# Editing a minibinder against a bacterial RNA polymerase sigma factor

The target, a bacterial RNA polymerase sigma factor or a domain of one, had the sequence: MDDERRLFSELVENYQKKVFQVAFGMLGNKDEALDITQDVFVKAFRSYKKFRFNASPETWLIRITINRVRDYLRKEKLRRLLFLRPGNTSDNQINKMADNNESPQEILKEKQLQAHVRAFQDGLKGREREVFSLRFGNDYTIKEISELTGISQSSVKTYLYRALDKAQNYLADWKTQ

The starting design, a 68-residue minibinder, had the sequence: MTLLKAEEIALKAAKEYKKEIKEKGKPPTYKDFQKVVKKEIEKEGVKDPEDIYFVRYFAAFAFIQYFL

Predicted starting complex, target first:
């Protein structure tokens, strides 16, 4: 039915940025987040008829997103353990470099910030990273995070407090700059 | 957009929020802070979701540092 395809197209238009933002917060990599975003909407399209009358479109799409990222990260961890494919471990893979007229001091500071973001995110363990990115990068409440992730609200709070403790330790290190 | 610019926007939002809670005599909440962050993102014209994510990321650190 053309109305269903039109409604799904509106769903994509309304939520693709949010899906990307959630995936990006969990992955820390733009290319991976784009791939996940495409996969999410392919999966959502296949199940759209079953969904359309039951729950919030955002809740449904973000649950798919979280599950797809979890599966991806599990496979990546297993792949690294079995095959030792670190890929390009020597290089900064963040493609955020703007073609600006930056001073040498600004270029150095930018590289330091990129390293800080990567180090902090890598220091967060699975559920801590999920909860931190959903709470702070995507502005979900503890209740919403619980609904999206399937983690109890009490466990969400525990993971959040652990992530906050790690964030405060990183801020202490940055204050010595 | 650079991470430096995203951090600058986030710190600007934190400064604005600090003034707001002082003037209104209200305790800080993350929800109200995020409204200020959203307004600053819109004022700066940031539309790329990756850039928005980083503004919010640095805003979270500012909130932890200055309001928690």
């Amino acid at each position: 039915m053309d109305d269903e395809r039109r409604l799904f197209s509106e769903l994509v238009e309304n939520y693709q940025k949010k899906v990307f933002q959630v995936a990006f917060g969990m992955l820390g990599n733009k290319d991976e987040a784009l791939d996940i975003t495409q996969d999410v909407f392919v999966k959502a399209f296949r199940s759209y008829k079953k969904f359309r009358f039951n729950a919030s479109p955002e809740t449904w799409l973000i649950r798919i997103t979280i599950n797809r990222v979890r599966d991806y990260l599990r496979k990546e961890k297993l792949r690294r353990l079995l095959f030792l494919r670190p890929g390009n471990t020597s290089d900064n893979q963040i493609n955020k470099m703007a073609d600006n007229n930056e001073s040498p001091q600004e270029i150095l500071k930018e590289k330091q910030l990129q390293a800080h973001v990567r180090a902090f995110q890598d220091g967060l363990k699975g559920r801590e990273r999920e909860v931190f990115s959903l709470r702070f990068g995507n502005d979900y409440t503890i209740k919403e995070i619980s609904e999206l992730t399937g983690i109890s609200q009490s466990s969400v709070k525990t993971y959040l407090y652990r992530a906050l403790d790690k964030a405060q330790n990183y801020l202490a290190d940055w204050k010595t700059q | 957009m650079t991470l430096l610019k995203a951090e600058e926007i986030a710190l600007k939002a934190a400064k604005e929020y600090k003034k707001e809670i002082k003037e209104k005599g209200k305790p800080p909440t993350y929800k109200d802070f995020q409204k200020v962050v959203k307004k600053e993102i819109e004022k700066e014209g940031v539309k790329d979701p990756e850039d928005i994510y980083f503004v919010r990321y640095f805003a979270a650190f500012a909130f932890i540092q200055y309001f928690l």

The site was largely helical. The binder's third helix lay across the target's Phe20, Phe24, Val117, Phe120, Phe132 and Phe136, its first helix met target Glu110 and Leu113, and its second reached target Asp139. All structures and outcomes were computed by prediction rather than measured. Each candidate was made from, and compared with, the best design so far, called the template. Edited residues are always the binder's, and their contact partners the target's.

## 1. Lys47Ala and Tyr57Pro

Lys47, in a loop, grazed target Lys17, while Tyr57 in the third helix rested on Val117, Phe120 and Phe132. Relative to the template, the edits were predicted to make a far poorer binder. No reliable pose emerged. Proline removes the aromatic ring and disrupts helices, making it the likelier cause.

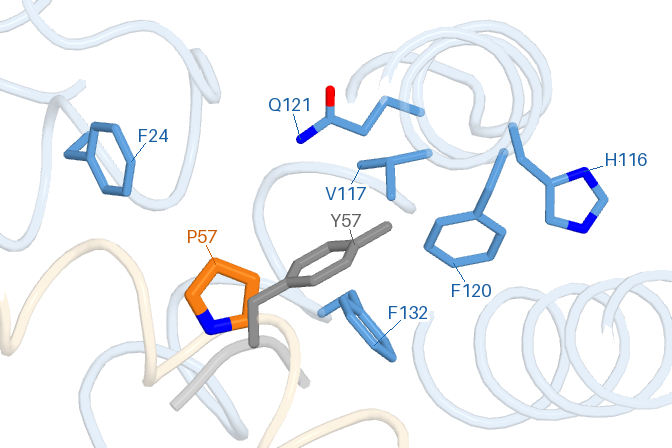
Tyr57Pro near target Val117, Phe120 and Phe132, with the old side chain gray, the new one orange and target residues blue. These views use one predicted model apiece and draw its polar contacts as dashes; the discussion ignores those that don't recur across predictions.

## 2. Leu3Met and Ile64Glu

Leu3, in the first helix, touched target Glu110, Leu113 and Gln114; Ile64, in the third, touched Leu164, Gln168 and Leu171. The modeled complex suggested essentially unchanged binding, and the template stayed. Met3 kept the backbone hydrogen bond to Glu110 and reached Val117. Glu64 lay against Phe136 and Leu164 and formed a salt bridge with Arg135, perhaps offsetting lost hydrophobic contact.

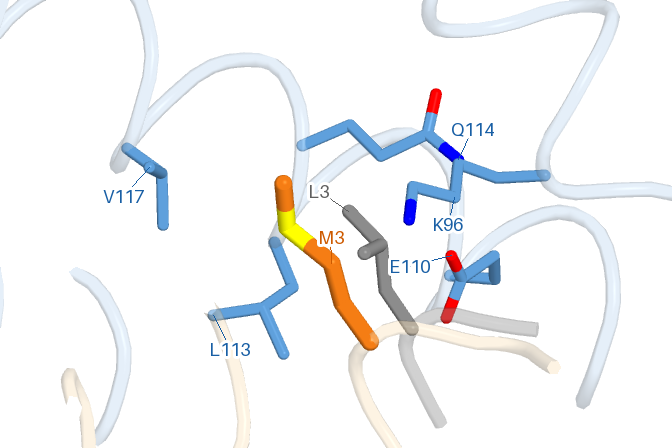
Leu3Met beside target Glu110, Leu113, Gln114 and Val117.

## 3. Leu4Ala and Gln34Met

Leu4 lay against target Glu106, Lys109, Glu110 and Leu113, and Gln34 in the second helix touched Asp139. This candidate was predicted to bind more strongly and became the template. Ala4 retained only the backbone hydrogen bond to Glu110, and Met34 still touched Asp139. These contacts do not explain the gain, although new hydrogen bonds from binder Pro49 and Arg56 to target Gln21 may have contributed.

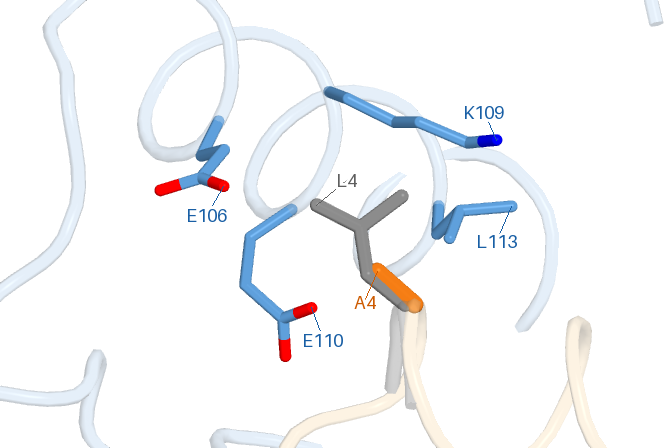
Leu4Ala beside target Glu106, Lys109, Glu110 and Leu113.

## 4. Lys47Trp and Ala60Leu

Lys47 only brushed target Lys17, and Ala60 in the third helix touched Phe136. Together the edits were predicted to make a better binder, and both were carried forward. Trp47 remained peripheral, whereas Leu60 reached Phe132 and Leu164 as well as Phe136. Leucine plausibly filled hydrophobic space that alanine left empty, though its effect was not isolated. Binder Arg56 also exchanged its hydrogen bond to target Gln21 for a salt bridge with Asp139.

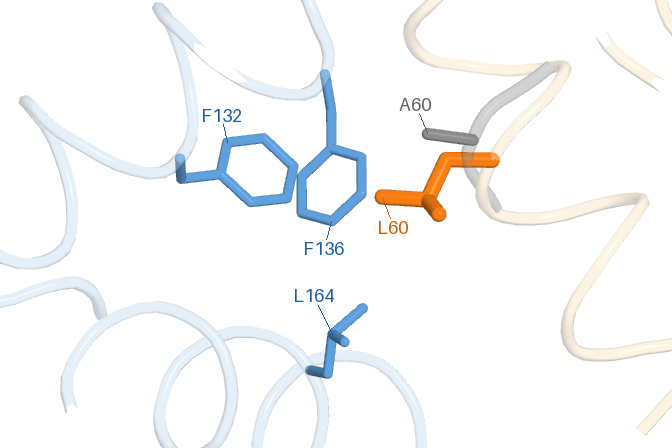
Ala60Leu among target Phe132, Phe136 and Leu164.

## 5. Pro49Trp and Arg56Asn

In the third helix, Pro49 rested on target Lys17, Phe20 and Gln21, while Arg56 touched Gly137 and paired with Asp139. The model suggested that these edits greatly loosened binding. Trp49 reached target Gln16 and Leu34, but Asn56 touched only Phe136, and binder Tyr53 and Tyr57 lost contacts. The bulky ring may have displaced the helix, or asparagine may have been too short to reach Asp139.

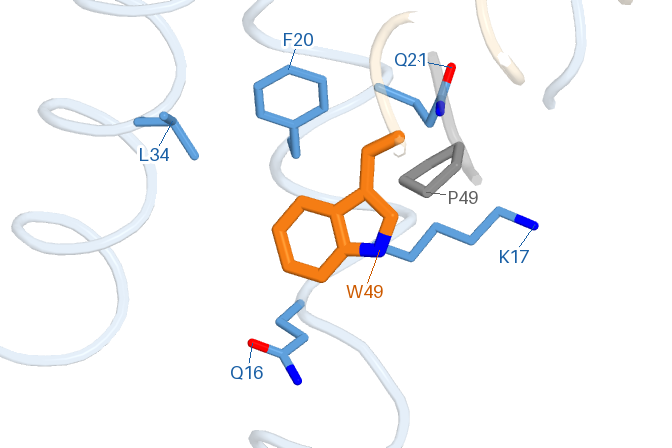
Pro49Trp near target Gln16, Lys17, Phe20, Gln21 and Leu34.

## 6. Ala4Lys and Arg56Lys

Ala4 offered just its backbone hydrogen bond to target Glu110; Arg56 engaged Gly137 and Asp139. The candidate was predicted to bind less strongly than the template. Lys4 formed a salt bridge with Glu106, and Lys56 kept the one with Asp139 but left Gly137. Binder Tyr53 and Tyr57 lost target Ser133 and Phe132, respectively, so charge pairing apparently did not compensate for reduced packing.

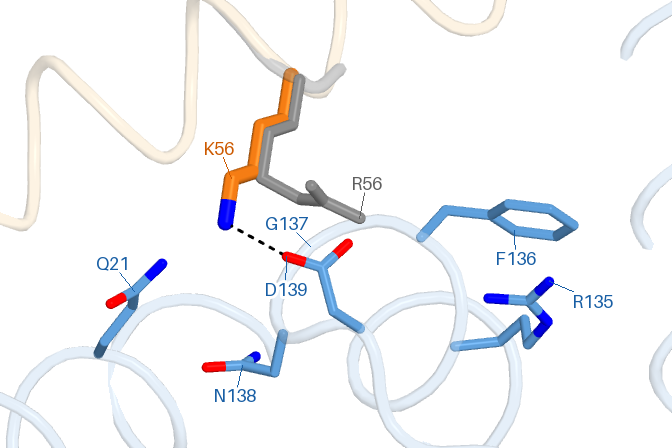
Arg56Lys beside target Gly137, Asn138 and Asp139.

## 7. Leu3Ile and Tyr57Phe

Leu3 contacted target Glu110, Leu113 and Gln114, and Tyr57 contacted Val117, Phe120 and Phe132. Against the template, these edits were expected to give a poorer binder. Ile3 preserved leucine's contacts, but Phe57 no longer reached Phe132. The missing hydroxyl may have altered how the ring sat, although a cost from isoleucine's branching could not be excluded.

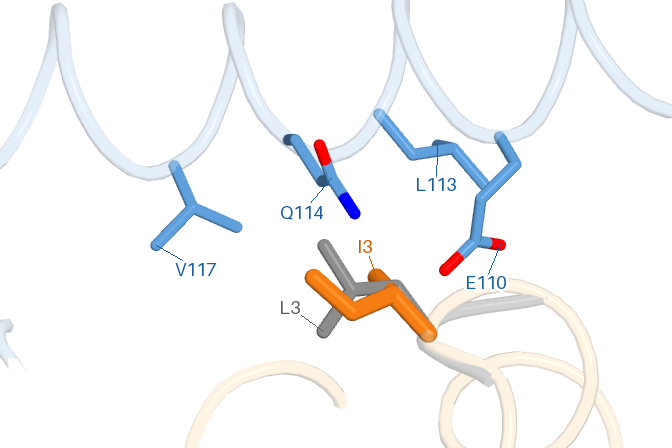
Leu3Ile beside target Glu110, Leu113 and Gln114.

## 8. Tyr53Gly and Phe61His

Both positions lay in the third helix, where Tyr53 spanned target Gln21, Phe24, Gly25, Ser133 and Gly137, and Phe61 met Phe120 and Ala167. Modeling indicated much looser binding, and the binder could not be placed with confidence. Glycine removed a broad contact surface and tends to destabilize helices, while histidine put a polar ring in hydrophobic surroundings. Either could have been responsible.

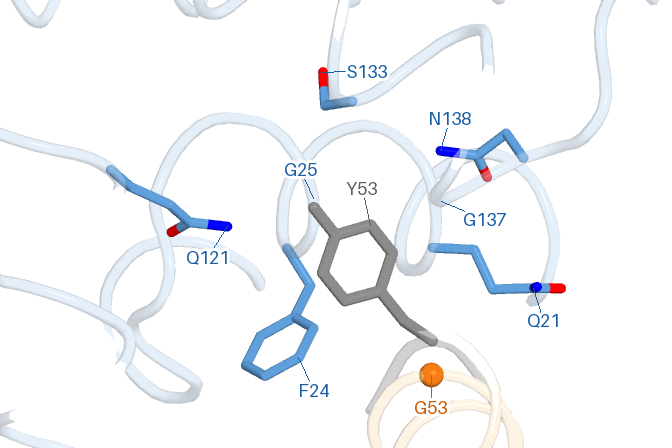
Tyr53Gly near target Gln21, Phe24, Gly25, Ser133 and Gly137.

## 9. Glu50Ile and Leu60Tyr

Glu50, early in the third helix, touched target Phe24 and formed a salt bridge with Lys30; Leu60 sat among Phe132, Phe136 and Leu164. The candidate was predicted to bind far less strongly, and its pose was uncertain. Isoleucine could not sustain the salt bridge, and tyrosine may have been too large for the space leucine occupied.

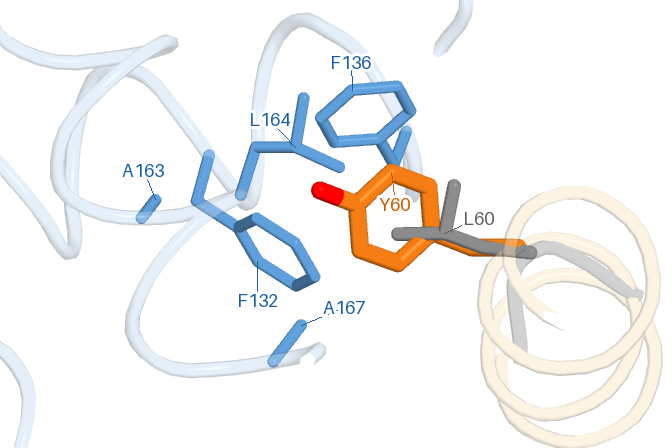
Leu60Tyr among target Phe132, Phe136, Leu164 and Ala167.

## 10. Phe54Trp and Phe58Tyr

On successive turns of the third helix, Phe54 touched target Phe24 and Val117, and Phe58 touched Leu113 and Val117. Compared with the template, the edits were predicted to make a weaker binder. Trp54 gained no partners, and Tyr58 lost Val117. Larger, more polar rings seemed to suit this hydrophobic patch less well.

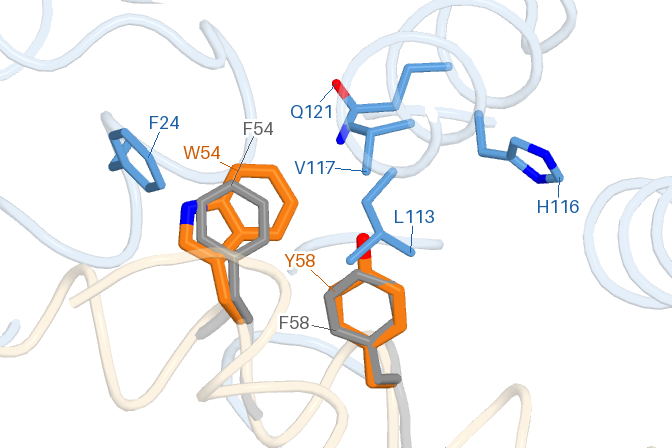
Phe54Trp and Phe58Tyr near target Phe24, Leu113 and Val117.

## 11. Leu60Asn and Gln65Arg

Leu60 contacted target Phe132, Phe136 and Leu164, while Gln65, late in the third helix, touched Leu171 and Lys175. The modeled complex pointed to a large loss of binding. Asn60 hydrogen-bonded to the backbone of Phe136 but abandoned Phe132 and Leu164, and Arg65 brought a positive charge close to Lys175. Lost hydrophobic packing and charge repulsion probably both counted.

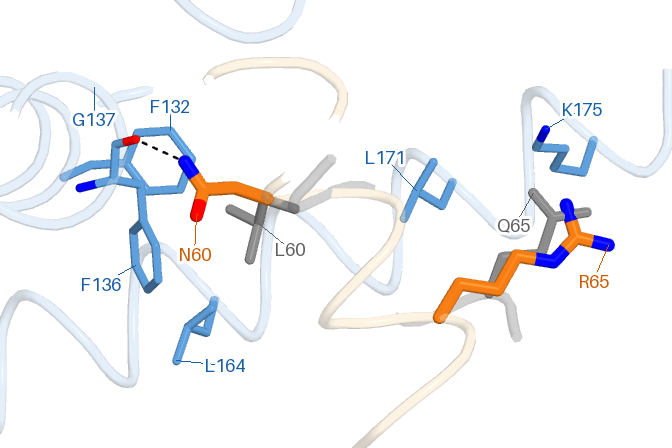
Leu60Asn and Gln65Arg near target Phe132, Phe136, Leu164 and Lys175.

## 12. Glu50Tyr and Arg56Asn

Glu50 and Arg56 formed salt bridges with target Lys30 and Asp139, respectively. The candidate's predicted binding was far weaker than the template's. Tyr50 lay against Phe20, Phe24 and Lys30, and Asn56 hydrogen-bonded to the backbone of Gly137, but both salt bridges vanished. As in candidate 5, which shared Asn56, binder Tyr53 and Tyr57 lost contacts, casting suspicion on the short side chain without isolating it.

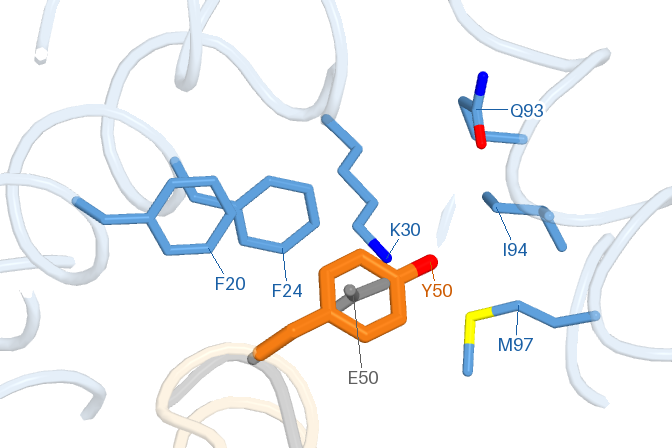
Glu50Tyr beside target Phe20, Phe24 and Lys30.

## 13. Thr2Met and Leu3Arg

Thr2, just before the first helix, touched target Glu110, and Leu3 lay against Glu110, Leu113 and Gln114. The edits were predicted to yield a much poorer binder, with no dependable pose. Despite the acidic Glu110 nearby, arginine may have been ill suited to covering Leu113; the part played by Met2 was unresolved.

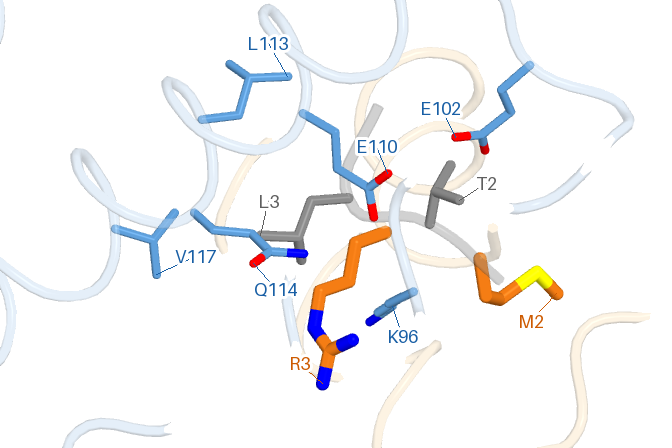
Leu3Arg and Thr2Met near target Glu110, Leu113 and Gln114.

## 14. Ala4Leu and Arg56Met

Ala4 made only its backbone hydrogen bond to target Glu110, while Arg56 touched Gly137 and paired with Asp139. The model suggested tighter binding, and this candidate became the template. The restored Leu4 again covered Glu106, Lys109, Glu110 and Leu113. Met56 lay along Gly137, Asn138 and Asp139, and binder Lys38 took over the salt bridge to Asp139. Position 56 thus seemed to need close packing more than charge, though Leu4 may have supplied some or all of the gain.

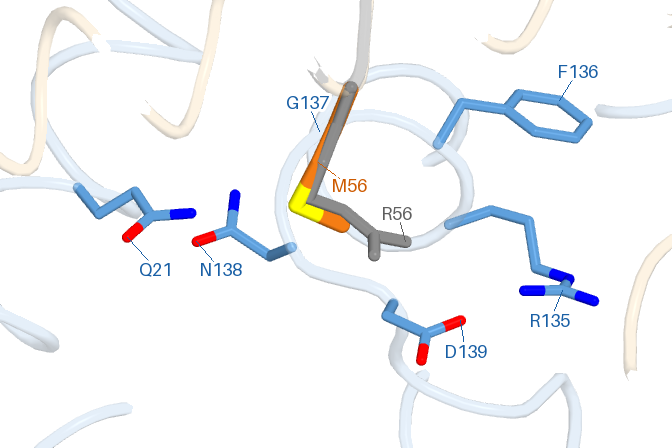
Arg56Met beside target Gly137, Asn138 and Asp139.

## 15. Tyr57Phe and Ile64Thr

Tyr57 now touched target Val117, Phe120, Gln121 and Phe132, and Ile64 touched Gln168 and Leu171. The candidate was predicted to bind much less strongly. Phe57 kept Phe132 this time but lost Gln121, and Thr64 scarcely reached Leu171. Both phenylalanine candidates had therefore shed a contact at position 57. Since glutamate had been tolerated at position 64, threonine's shortness was a likelier fault than its polarity.

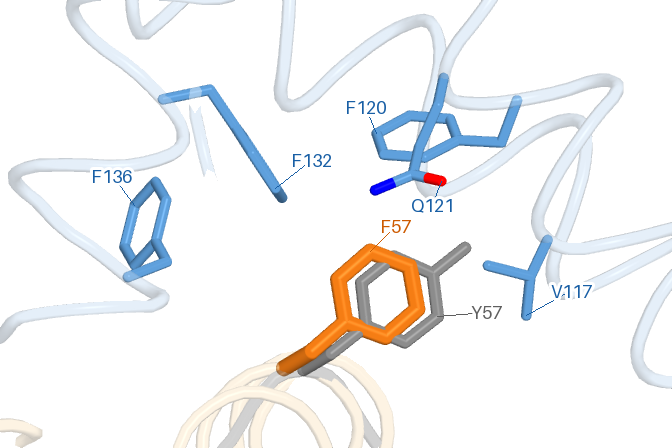
Tyr57Phe near target Val117, Phe120, Gln121 and Phe132.

## 16. Leu3Ser and Lys38Glu

Leu3 rested on target Glu110, Leu113 and Gln114, and Lys38 in the second helix paired with Asp139. Relative to the template, the edits were predicted to make a far worse binder, and no credible pose was found. Serine probably left Leu113 less covered, while glutamate would have turned attraction to Asp139 into repulsion.

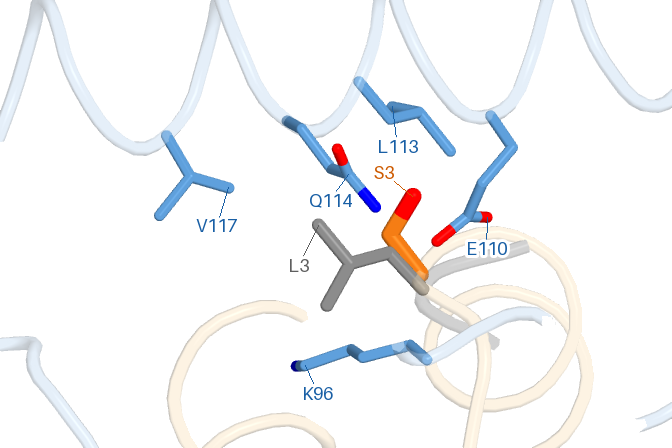
Leu3Ser, laid onto the template's pose, beside target Glu110, Leu113 and Gln114.

## What the predictions favor

The best design was candidate 14, which carried Gln34Met, Lys47Trp, Arg56Met and Ala60Leu. Its interface was confidently modeled, and its predicted binding was far stronger than the starting design's.

Its sequence was: MTLLKAEEIALKAAKEYKKEIKEKGKPPTYKDFMKVVKKEIEKEGVWDPEDIYFVMYFALFAFIQYFL

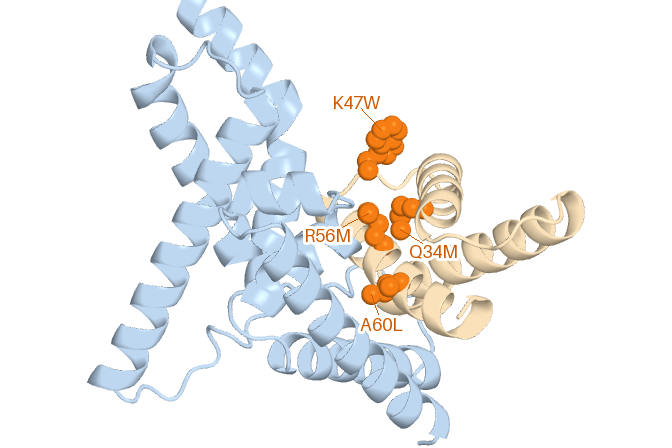
The final complex, with the target pale blue, the binder pale orange and side chains that differ from the start as orange spheres.

Because edits came in pairs, preferences at single positions remain inferences. The predictions favored an interface carried by the binder's third helix, with Tyr53, Phe54, Tyr57, Phe58 and Phe61 covering the target surface from Phe24 to Val117, Phe120 and Phe132. Binder position 60 suited a medium-sized hydrophobic residue such as leucine, against target Phe132, Phe136 and Leu164. Position 56 suited methionine along target Gly137 to Asp139, and position 64 needed enough reach to meet the target.

In the first helix, the predictions favored leucine or methionine at position 3 and probably leucine at position 4, beside target Leu113. Charges fitted at the margins, with binder Glu50 facing target Lys30 and Lys96, and binder Lys38 facing target Asp139. Changes to avoid were proline or glycine within the third helix, loss of the Tyr57 hydroxyl, oversized rings at positions 49, 54 and 60, short polar residues at positions 3, 56, 60 and 64, and like charges opposite target Asp139 or Lys175.